# A minibinder against a Bacteroidota sigma-70 factor

The target is an RNA polymerase sigma-70 factor from Bacteroidota: MSDFNTIFRRYHQPLVLYAYKFVANEDVSLDLVQDVFALIWEKQKLGLDEEHLKAYLFRSTRNACLNYLKHQKVIQKHKQLTSLVNMEIRHFESGEKSLIEKESLAKIHQAIHSLSAIHREVIELSRFEGLKNKEIAERLNIPVRTVETRLFRALTSLKEELSEKLLHILLHICQLKK

The starting design is a 70-residue helical minibinder: MKSKKIKLLESLLEFIKNGKGYDSPDWQRLVRRIARRVFGSDSDTEEEIDSIDDIDGFIEVVEKLIKELQ

Backbone model:
């Protein structure tokens, strides 16, 4: 039977990443997972075998995430490019190796932040959520031609602010996470 | 004889001592979170817990609190 510290080391980070898929917020994901571990300690649930405890940890984390979303009255409509870039920076800062240098990530983050809200919105829907232009048009209740124009201008703005190398990196990041 | 709170603090102390080999920022964060659940919302105790930066500091604070409650 594994002790609590061994279970914490083994499952803490996988559970944080699992929670992020629901809440798309790094600090909230950490808080929810930490609460799950604190509750297991408090309730003395360590008498379970590791496979049952693993299942309990993932189920409890999912339930905590769903409850959080219910009370926040916030529905995940879009994934945000800023959150994805920030996760890469946090992996770099934690000593975990990344293919993308910290300096490049900062420049990409700044370029995304400088986009107008309407241009950032269509880039996020197209590249992060993988929606086709017709689907974006339906989601936003705008003509498909307007989606096409916004995407063209958003990409043009990114090309003007980012080097060709950095733009390629940004688009690669978006495709790796779909 | 012993209050429920003292028994819980003794259990927390054992947990902290058993974790010396795993002293990481995430583990320390968990220790603080557990401690806050045990101590409640006493603001002086919360500041003392937040100022601790190593495992021996946690042990000292918890031992002090157990002694004060006895």
């Amino acid at each position: 039977m594994s002790d609590f510290n061994t279970i914490f080391r083994r499952y803490h980070q996988p559970l944080v990443l699992y929670a992020y898929k629901f809440v798309a917020n790094e600090d909230v994901s950490l808080d929810l997972v930490q609460d799950v571990f604190a509750l297991i300690w408090e309730k003395q649930k360590l008498g379970l075998d590791e496979e049952h405890l693993k299942a309990y940890l993932f189920r409890s984390t999912r339930n905590a995430c769903l409850n959080y979303l219910k009370h926040q009255k916030v529905i995940q409509k879009h994934k945000q490019l800023t959150s994805l870039v920030n996760m890469e920076i946090r992996h770099f800062e934690s000593g975990e190796k990344s293919l993308i240098e910290k300096e490049s990530l900062a420049k990409i983050h700044q370029a995304i932040h400088s986009l107008s809200a309407i241009h950032r919105e269509v880039i996020e829907l197209s590249r992060f959520e993988g929606l086709k232009n017709k689907e974006i048009a339906e989601r936003l209740n705008i003509p498909v031609r307007t989606v096409e124009t916004r995407l063209f201008r958003a990409l043009t703005s990114l090309k003007e602010e980012l080097s060709e190398k950095l733009l390629h990196i940004l688009l690669h990041i978006c495709q790796l996470k779909k | 004889m012993k209050s429920k709170k003292i028994k819980l603090l003794e259990s927390l102390l054992e947990f902290i001592k058993n974790g010396k080999g795993y002293d990481s920022p995430d583990w320390q964060r968990l220790v603080r979170r557990i401690a806050r659940r045990v101590f409640g919302s006493d603001s002086d105790t919360e500041e003392e817990i937040d100022s601790i930066d190593d495992i021996d500091g946690f042990i000292e604070v918890v031992e002090k609190l157990i002694k004060e409650l006895q």

The binder's first helix lies against target Trp41 and Phe4. Its second runs along target Phe8, Gln34, Phe37 and Ala38, with arginines reaching the acidic side chains nearby. All structures and outcomes here are computed predictions, not measurements. Every swap is in the binder, and each candidate is compared with the parent sequence, the best design so far.

## The helical face and its surroundings

The first candidate is Leu12→His + Phe15→Tyr + Arg29→Val + Leu30→Gly. Leu12 and Phe15 rest on target Trp41, Phe15 also on Phe4, and Arg29 on the target's Leu30 and Gln34. The binder's Leu30 nestles among target Phe4, Phe8, Gln34, Phe37 and Ala38. Together the swaps sharply reduce predicted binding, and no reliable pose emerges. Glycine probably leaves a cavity and loosens the helix, though the other swaps may share the blame.

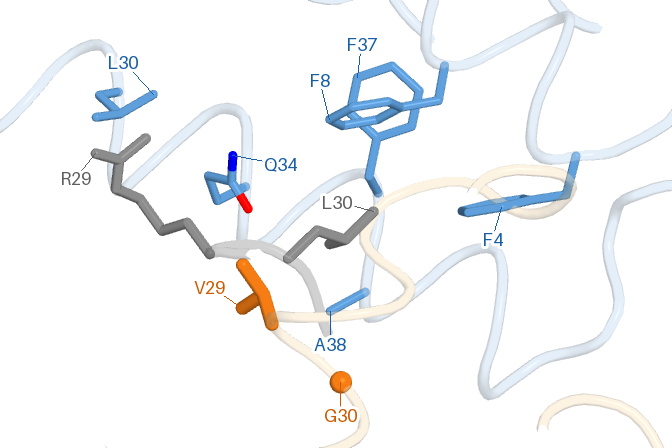
Leu30→Gly and Arg29→Val on the parent pose near target Phe4, Phe8, Gln34 and Phe37, with old side chains gray, new ones orange and target residues blue. Dashes in these pictures mark polar contacts in a single prediction; the text follows the consensus of the predictions, so the two can differ.

Glu14→Lys reverses a first-helix charge that has no steady contact with the target. The swap is predicted to be binding-neutral and is not kept. Lysine finds no partner either, which likely explains the indifference.

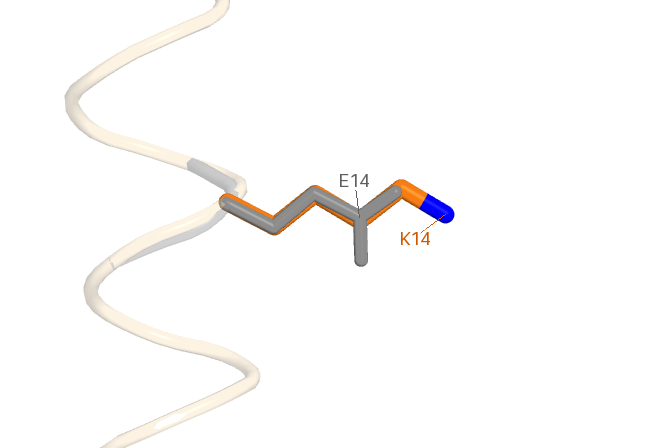
Glu14→Lys, with no target residue close enough to draw.

Next comes Leu12→Arg + Leu30→Pro + Arg33→Asn + Arg37→Lys. Besides the leucines' hydrophobic contacts, this involves Arg33's salt bridges to target Asp31 and Asp35, and Arg37's to Glu42. The model shows a large regression from the parent sequence, with no dependable placement. Proline may disrupt the second helix, and asparagine cannot form salt bridges, but neither is tested alone.

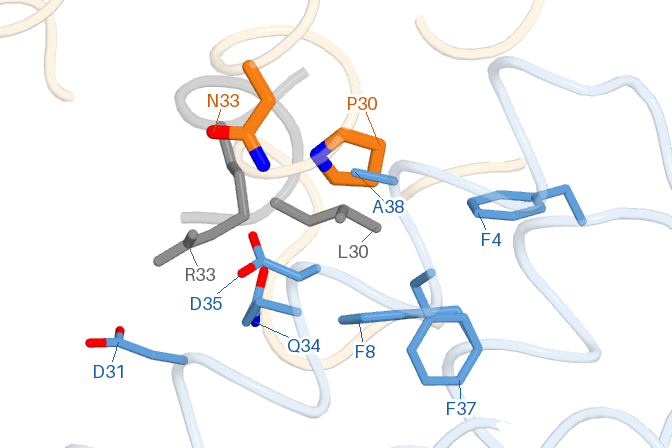
Leu30→Pro and Arg33→Asn on the parent pose, near target Phe8, Asp31, Asp35 and Phe37.

In Gly19→Ala + Ile34→Met + Ala35→Leu, Gly19 only grazes target Asn5, Ile34 sits against target Ala38 and Trp41, and Ala35 has no steady contact. The prediction is strongly favorable, and this becomes the parent sequence. Met34 keeps those partners and also reaches target Phe4, while Ala19 and Leu35 add no contacts. Binder Ser11 gains a hydrogen bond to Trp41, and Phe15 leaves that ring and gains a backbone hydrogen bond to Asn5. Flexible methionine may fit the aromatic patch better, and the other swaps may steady the helices.

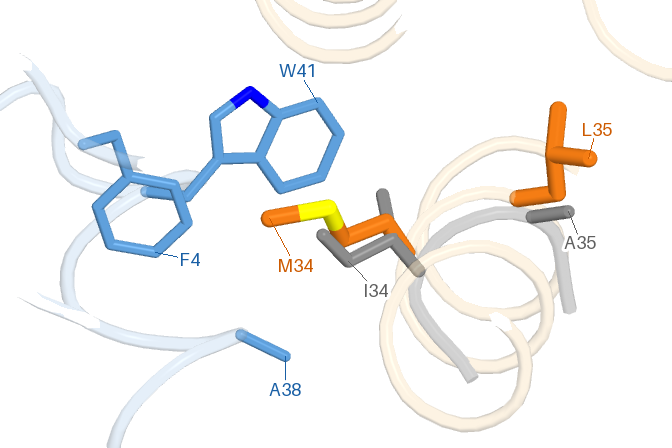
Ile34→Met and Ala35→Leu beside target Phe4, Ala38 and Trp41.

Asp26→Tyr + Arg29→Tyr + Met34→Tyr + Arg37→Trp places aromatic rings along the second helix. Asp26 touches target His12 and Gln34, Arg29 the target's Leu30 and Gln34, Met34 the aromatic patch, and Arg37 target Ala38, Leu39 and Glu42. The expected effect on affinity is severely detrimental. The model cannot settle on a pose, perhaps because so much rigid bulk keeps the helices apart.

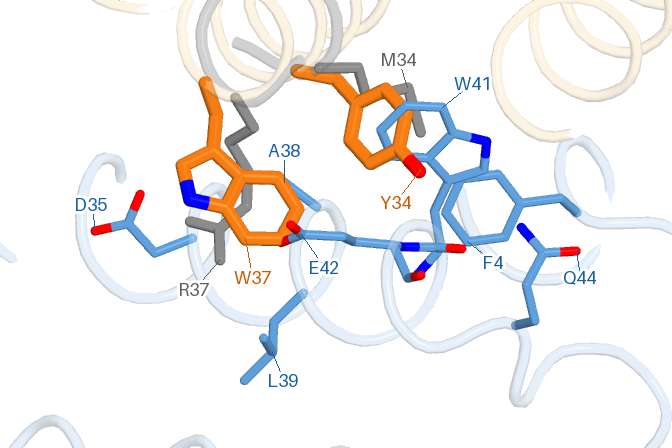
Arg37→Trp and Met34→Tyr on the parent pose, near target Phe4, Ala38, Trp41 and Glu42.

## The rim and the fourth helix

Asn18→Leu changes a first-helix residue that just brushes target Asn5. The candidate is expected to fall far short of the parent sequence. Leucine brushes Asn5 too, and small shifts around binder Leu30 and Arg33 hardly explain the drop. Asparagine may simply suit this polar edge better.

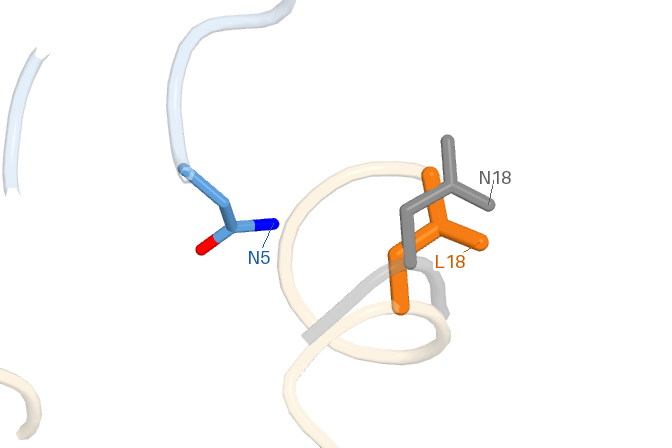
Asn18→Leu beside target Asn5.

Ile55→Gln lies in the fourth helix, with no steady target contact. It improves predicted binding and is carried forward. Glutamine makes no contact either, and binder Leu30 loses touch with target Phe4. The contacts do not explain the gain, which may arise within the binder's own fold.

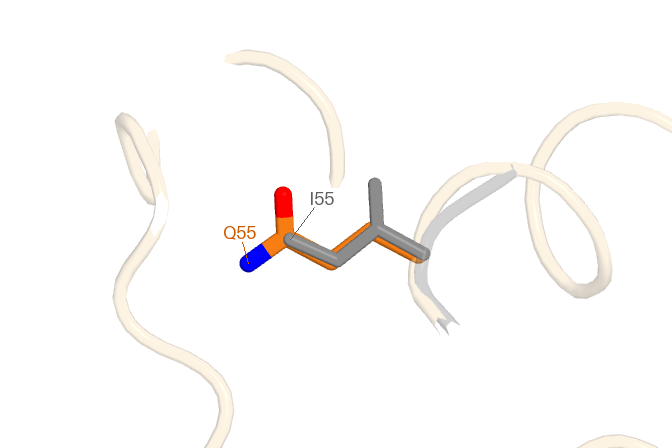
Ile55→Gln, with no target residue close enough to draw.

## The second helix and the acidic flank

The next candidate is Ala19→Gly + Trp27→Val + Arg33→His + Val38→Trp. Ala19 skims target Asn5, while Trp27 hydrogen-bonds to it and leans on Phe8. Arg33 pairs with the target aspartates, and Val38 touches target Trp41. The set is a large predicted loss and yields no trustworthy pose. Valine cannot supply tryptophan's hydrogen bond, and short, mostly neutral histidine is probably a poor substitute for arginine.

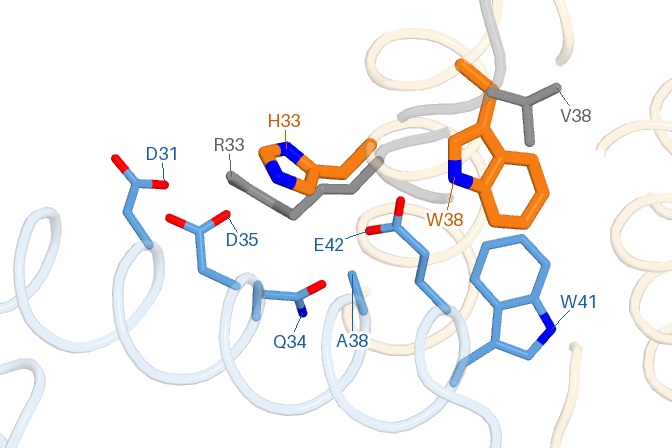
Arg33→His and Val38→Trp on the parent pose, near target Asp31, Asp35 and Trp41.

Leu12→Ala + Ala19→Asn + Arg33→Lys + Arg37→Asp alters the contacts with target Trp41, Asn5, the aspartates and Glu42, respectively. The computed result is a steep regression, and the binder shifts position. Ala12 still touches Trp41, and Asn19 grazes target Asn5 and Arg9. Lys33 keeps the bridge to Asp35 but not Asp31, while Asp37 leaves Glu42 for target Arg145 and Thr149. Repulsion between Asp37 and Glu42 could contribute to the move.

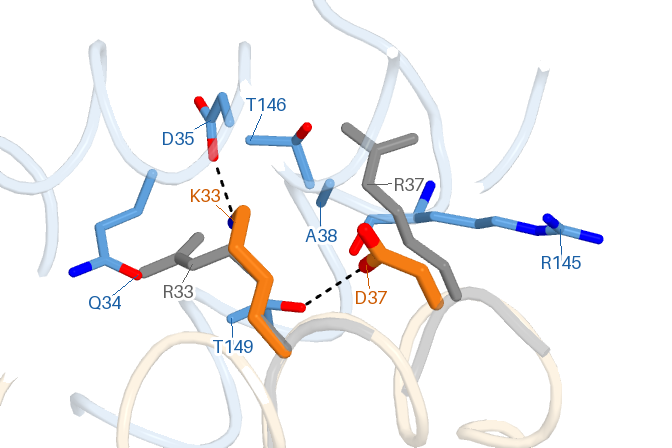
Arg33→Lys and Arg37→Asp in the new pose, near target Asp35, Arg145 and Thr149.

In Ala19→Leu + Arg29→Leu + Arg33→His, the old residues lie by target Asn5, against the target's Leu30 and Gln34, and across its aspartates, respectively. The prediction is strongly unfavorable, with no well-defined complex. Removing both arginines likely spoils the charge match to this acidic flank, although the bulkier Leu19 may also matter.

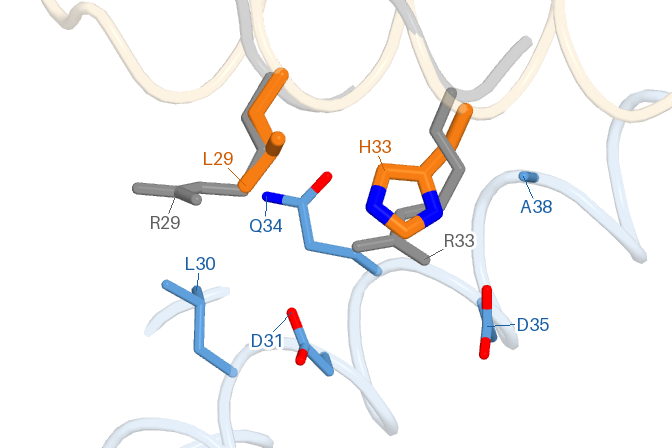
Arg33→His and Arg29→Leu on the parent pose, near target Leu30, Asp31, Gln34 and Asp35.

Asp26→Thr + Arg33→Lys + Val62→Ile combines the residue touching target His12 and Gln34, the partner of the aspartates, and a fourth-helix position without steady contact. The expected effect on affinity is very detrimental. Lys33 retains the salt bridges but leaves target Ala38, Thr26 loses His12, and Ile62 contacts nothing on the target. Binder Phe15 and Trp27 also lose their hydrogen bonds to Asn5, and binder Leu30 slips off Phe37. Keeping the charge is apparently not enough in this combination.

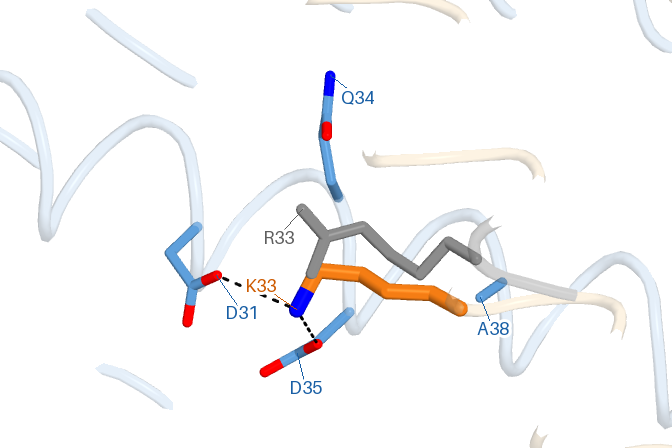
Arg33→Lys beside target Asp31, Gln34, Asp35 and Ala38.

In Lys4→Arg + Glu14→Lys + Asp26→Ile + Arg37→Ile, Lys4 and Glu14 start without steady contacts, Asp26 meets target His12 and Gln34, and Arg37 bridges to Glu42. The candidate is expected to surpass the parent sequence, and replaces it. Arg4 takes over the Glu42 salt bridge, while Ile37 rests on target Ala38 and Glu42. Ile26 keeps the old contacts and adds target Phe8 and Glu96, and binder Arg29 now pairs with Asp31. Lys14, neutral earlier on its own, still has no partner. The benefit plausibly comes from added hydrophobic packing with charge pairing preserved, though no swap can claim it alone.

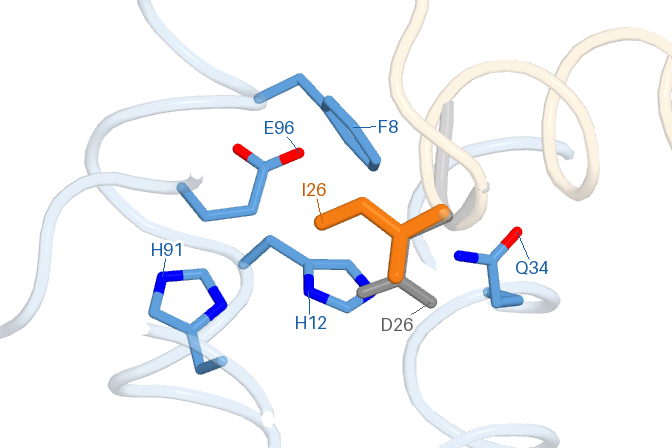
Asp26→Ile in the new pose, near target Phe8, His12, Gln34 and Glu96.

## The aromatic patch and its polar edge

Leu30→Trp enlarges the binder residue seated against target Phe8, Phe37 and Ala38. It greatly reduces predicted binding, and no credible pose remains. The pocket probably cannot hold an indole ring. Together with the glycine and proline candidates, this suggests a need for a medium-sized, helix-friendly side chain.

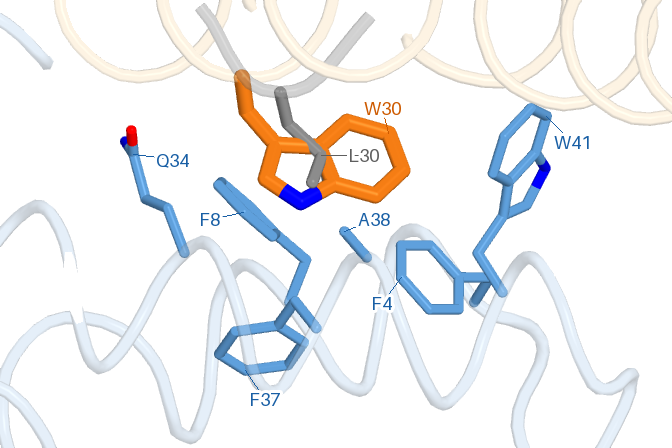
Leu30→Trp on the parent pose, among target Phe4, Phe8, Phe37 and Ala38.

Met34→Ile restores the starting residue where methionine touches target Phe4 and Trp41. It is a large predicted loss, leaving the binder's placement uncertain. This isolates methionine's value in the current sequence, where its unbranched chain likely reaches Phe4 more easily. The starting design did dock with isoleucine, so the dependence may reflect the other swaps.

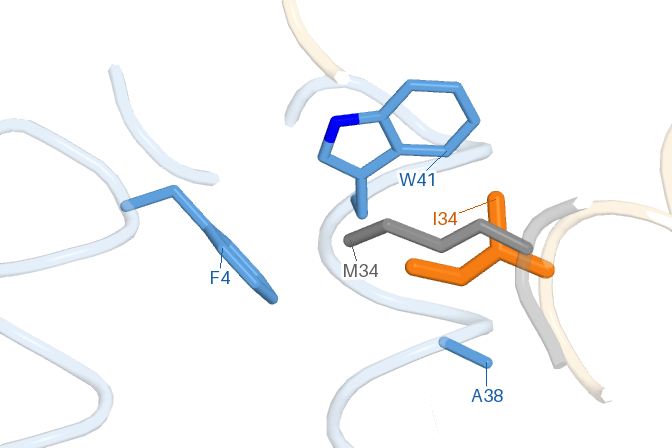
Met34→Ile on the parent pose, near target Phe4, Ala38 and Trp41.

Asn18→His changes a residue lightly touching target Asp3 and Asn5. The model shows a regression from the parent sequence, milder than leucine's earlier one. Histidine grazes only Asn5, so the contacts say little. Both replacements fit a preference for a small polar side chain.

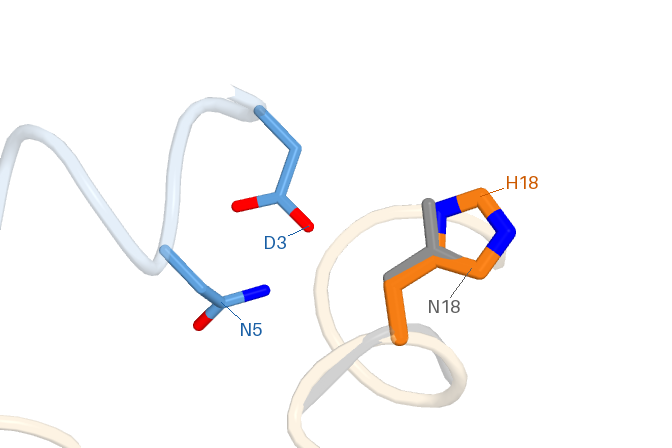
Asn18→His beside target Asp3 and Asn5.

## What the target wants

The best design carries Lys4→Arg + Glu14→Lys + Gly19→Ala + Asp26→Ile + Ile34→Met + Ala35→Leu + Arg37→Ile + Ile55→Gln. It has a confidently modelled interface and is predicted to bind far better than the start: MKSRKIKLLESLLKFIKNAKGYDSPIWQRLVRRMLRIVFGSDSDTEEEIDSIDDQDGFIEVVEKLIKELQ

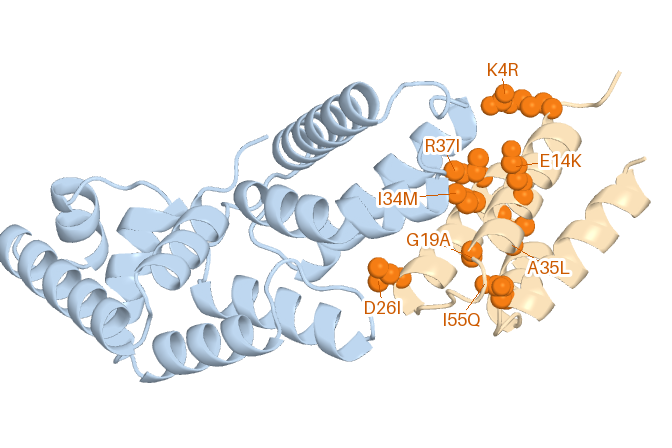
The final complex, with the target pale blue, the binder pale orange and side chains that differ from the start as orange spheres.

The predictions favor a snug hydrophobic center. Binder Leu30 fits against target Phe8, Phe37 and Ala38, and flexible Met34 spans Phe4 and Trp41; single swaps support both. Binder Leu8, Leu12, Phe15, Ile26 and Ile37 extend this surface, though their individual contributions are untested.

Around that center, the predictions favor positive charge, with binder Arg29 and Arg33 facing target Asp31 and Asp35, and Arg4 facing Glu42. Binder Ser11 hydrogen-bonds to target Trp41, and Trp27 to Asn5. Away from the main contacts, the model prefers small polar Asn18 and glutamine over isoleucine at binder position 55.

In the binder, the predictions argue against tryptophan at 30, isoleucine at 34, and leucine or histidine at 18. On evidence from combined swaps only, they also discourage glycine or proline at 30, replacing Arg33, an acid at 37, and crowding the second helix with aromatic rings.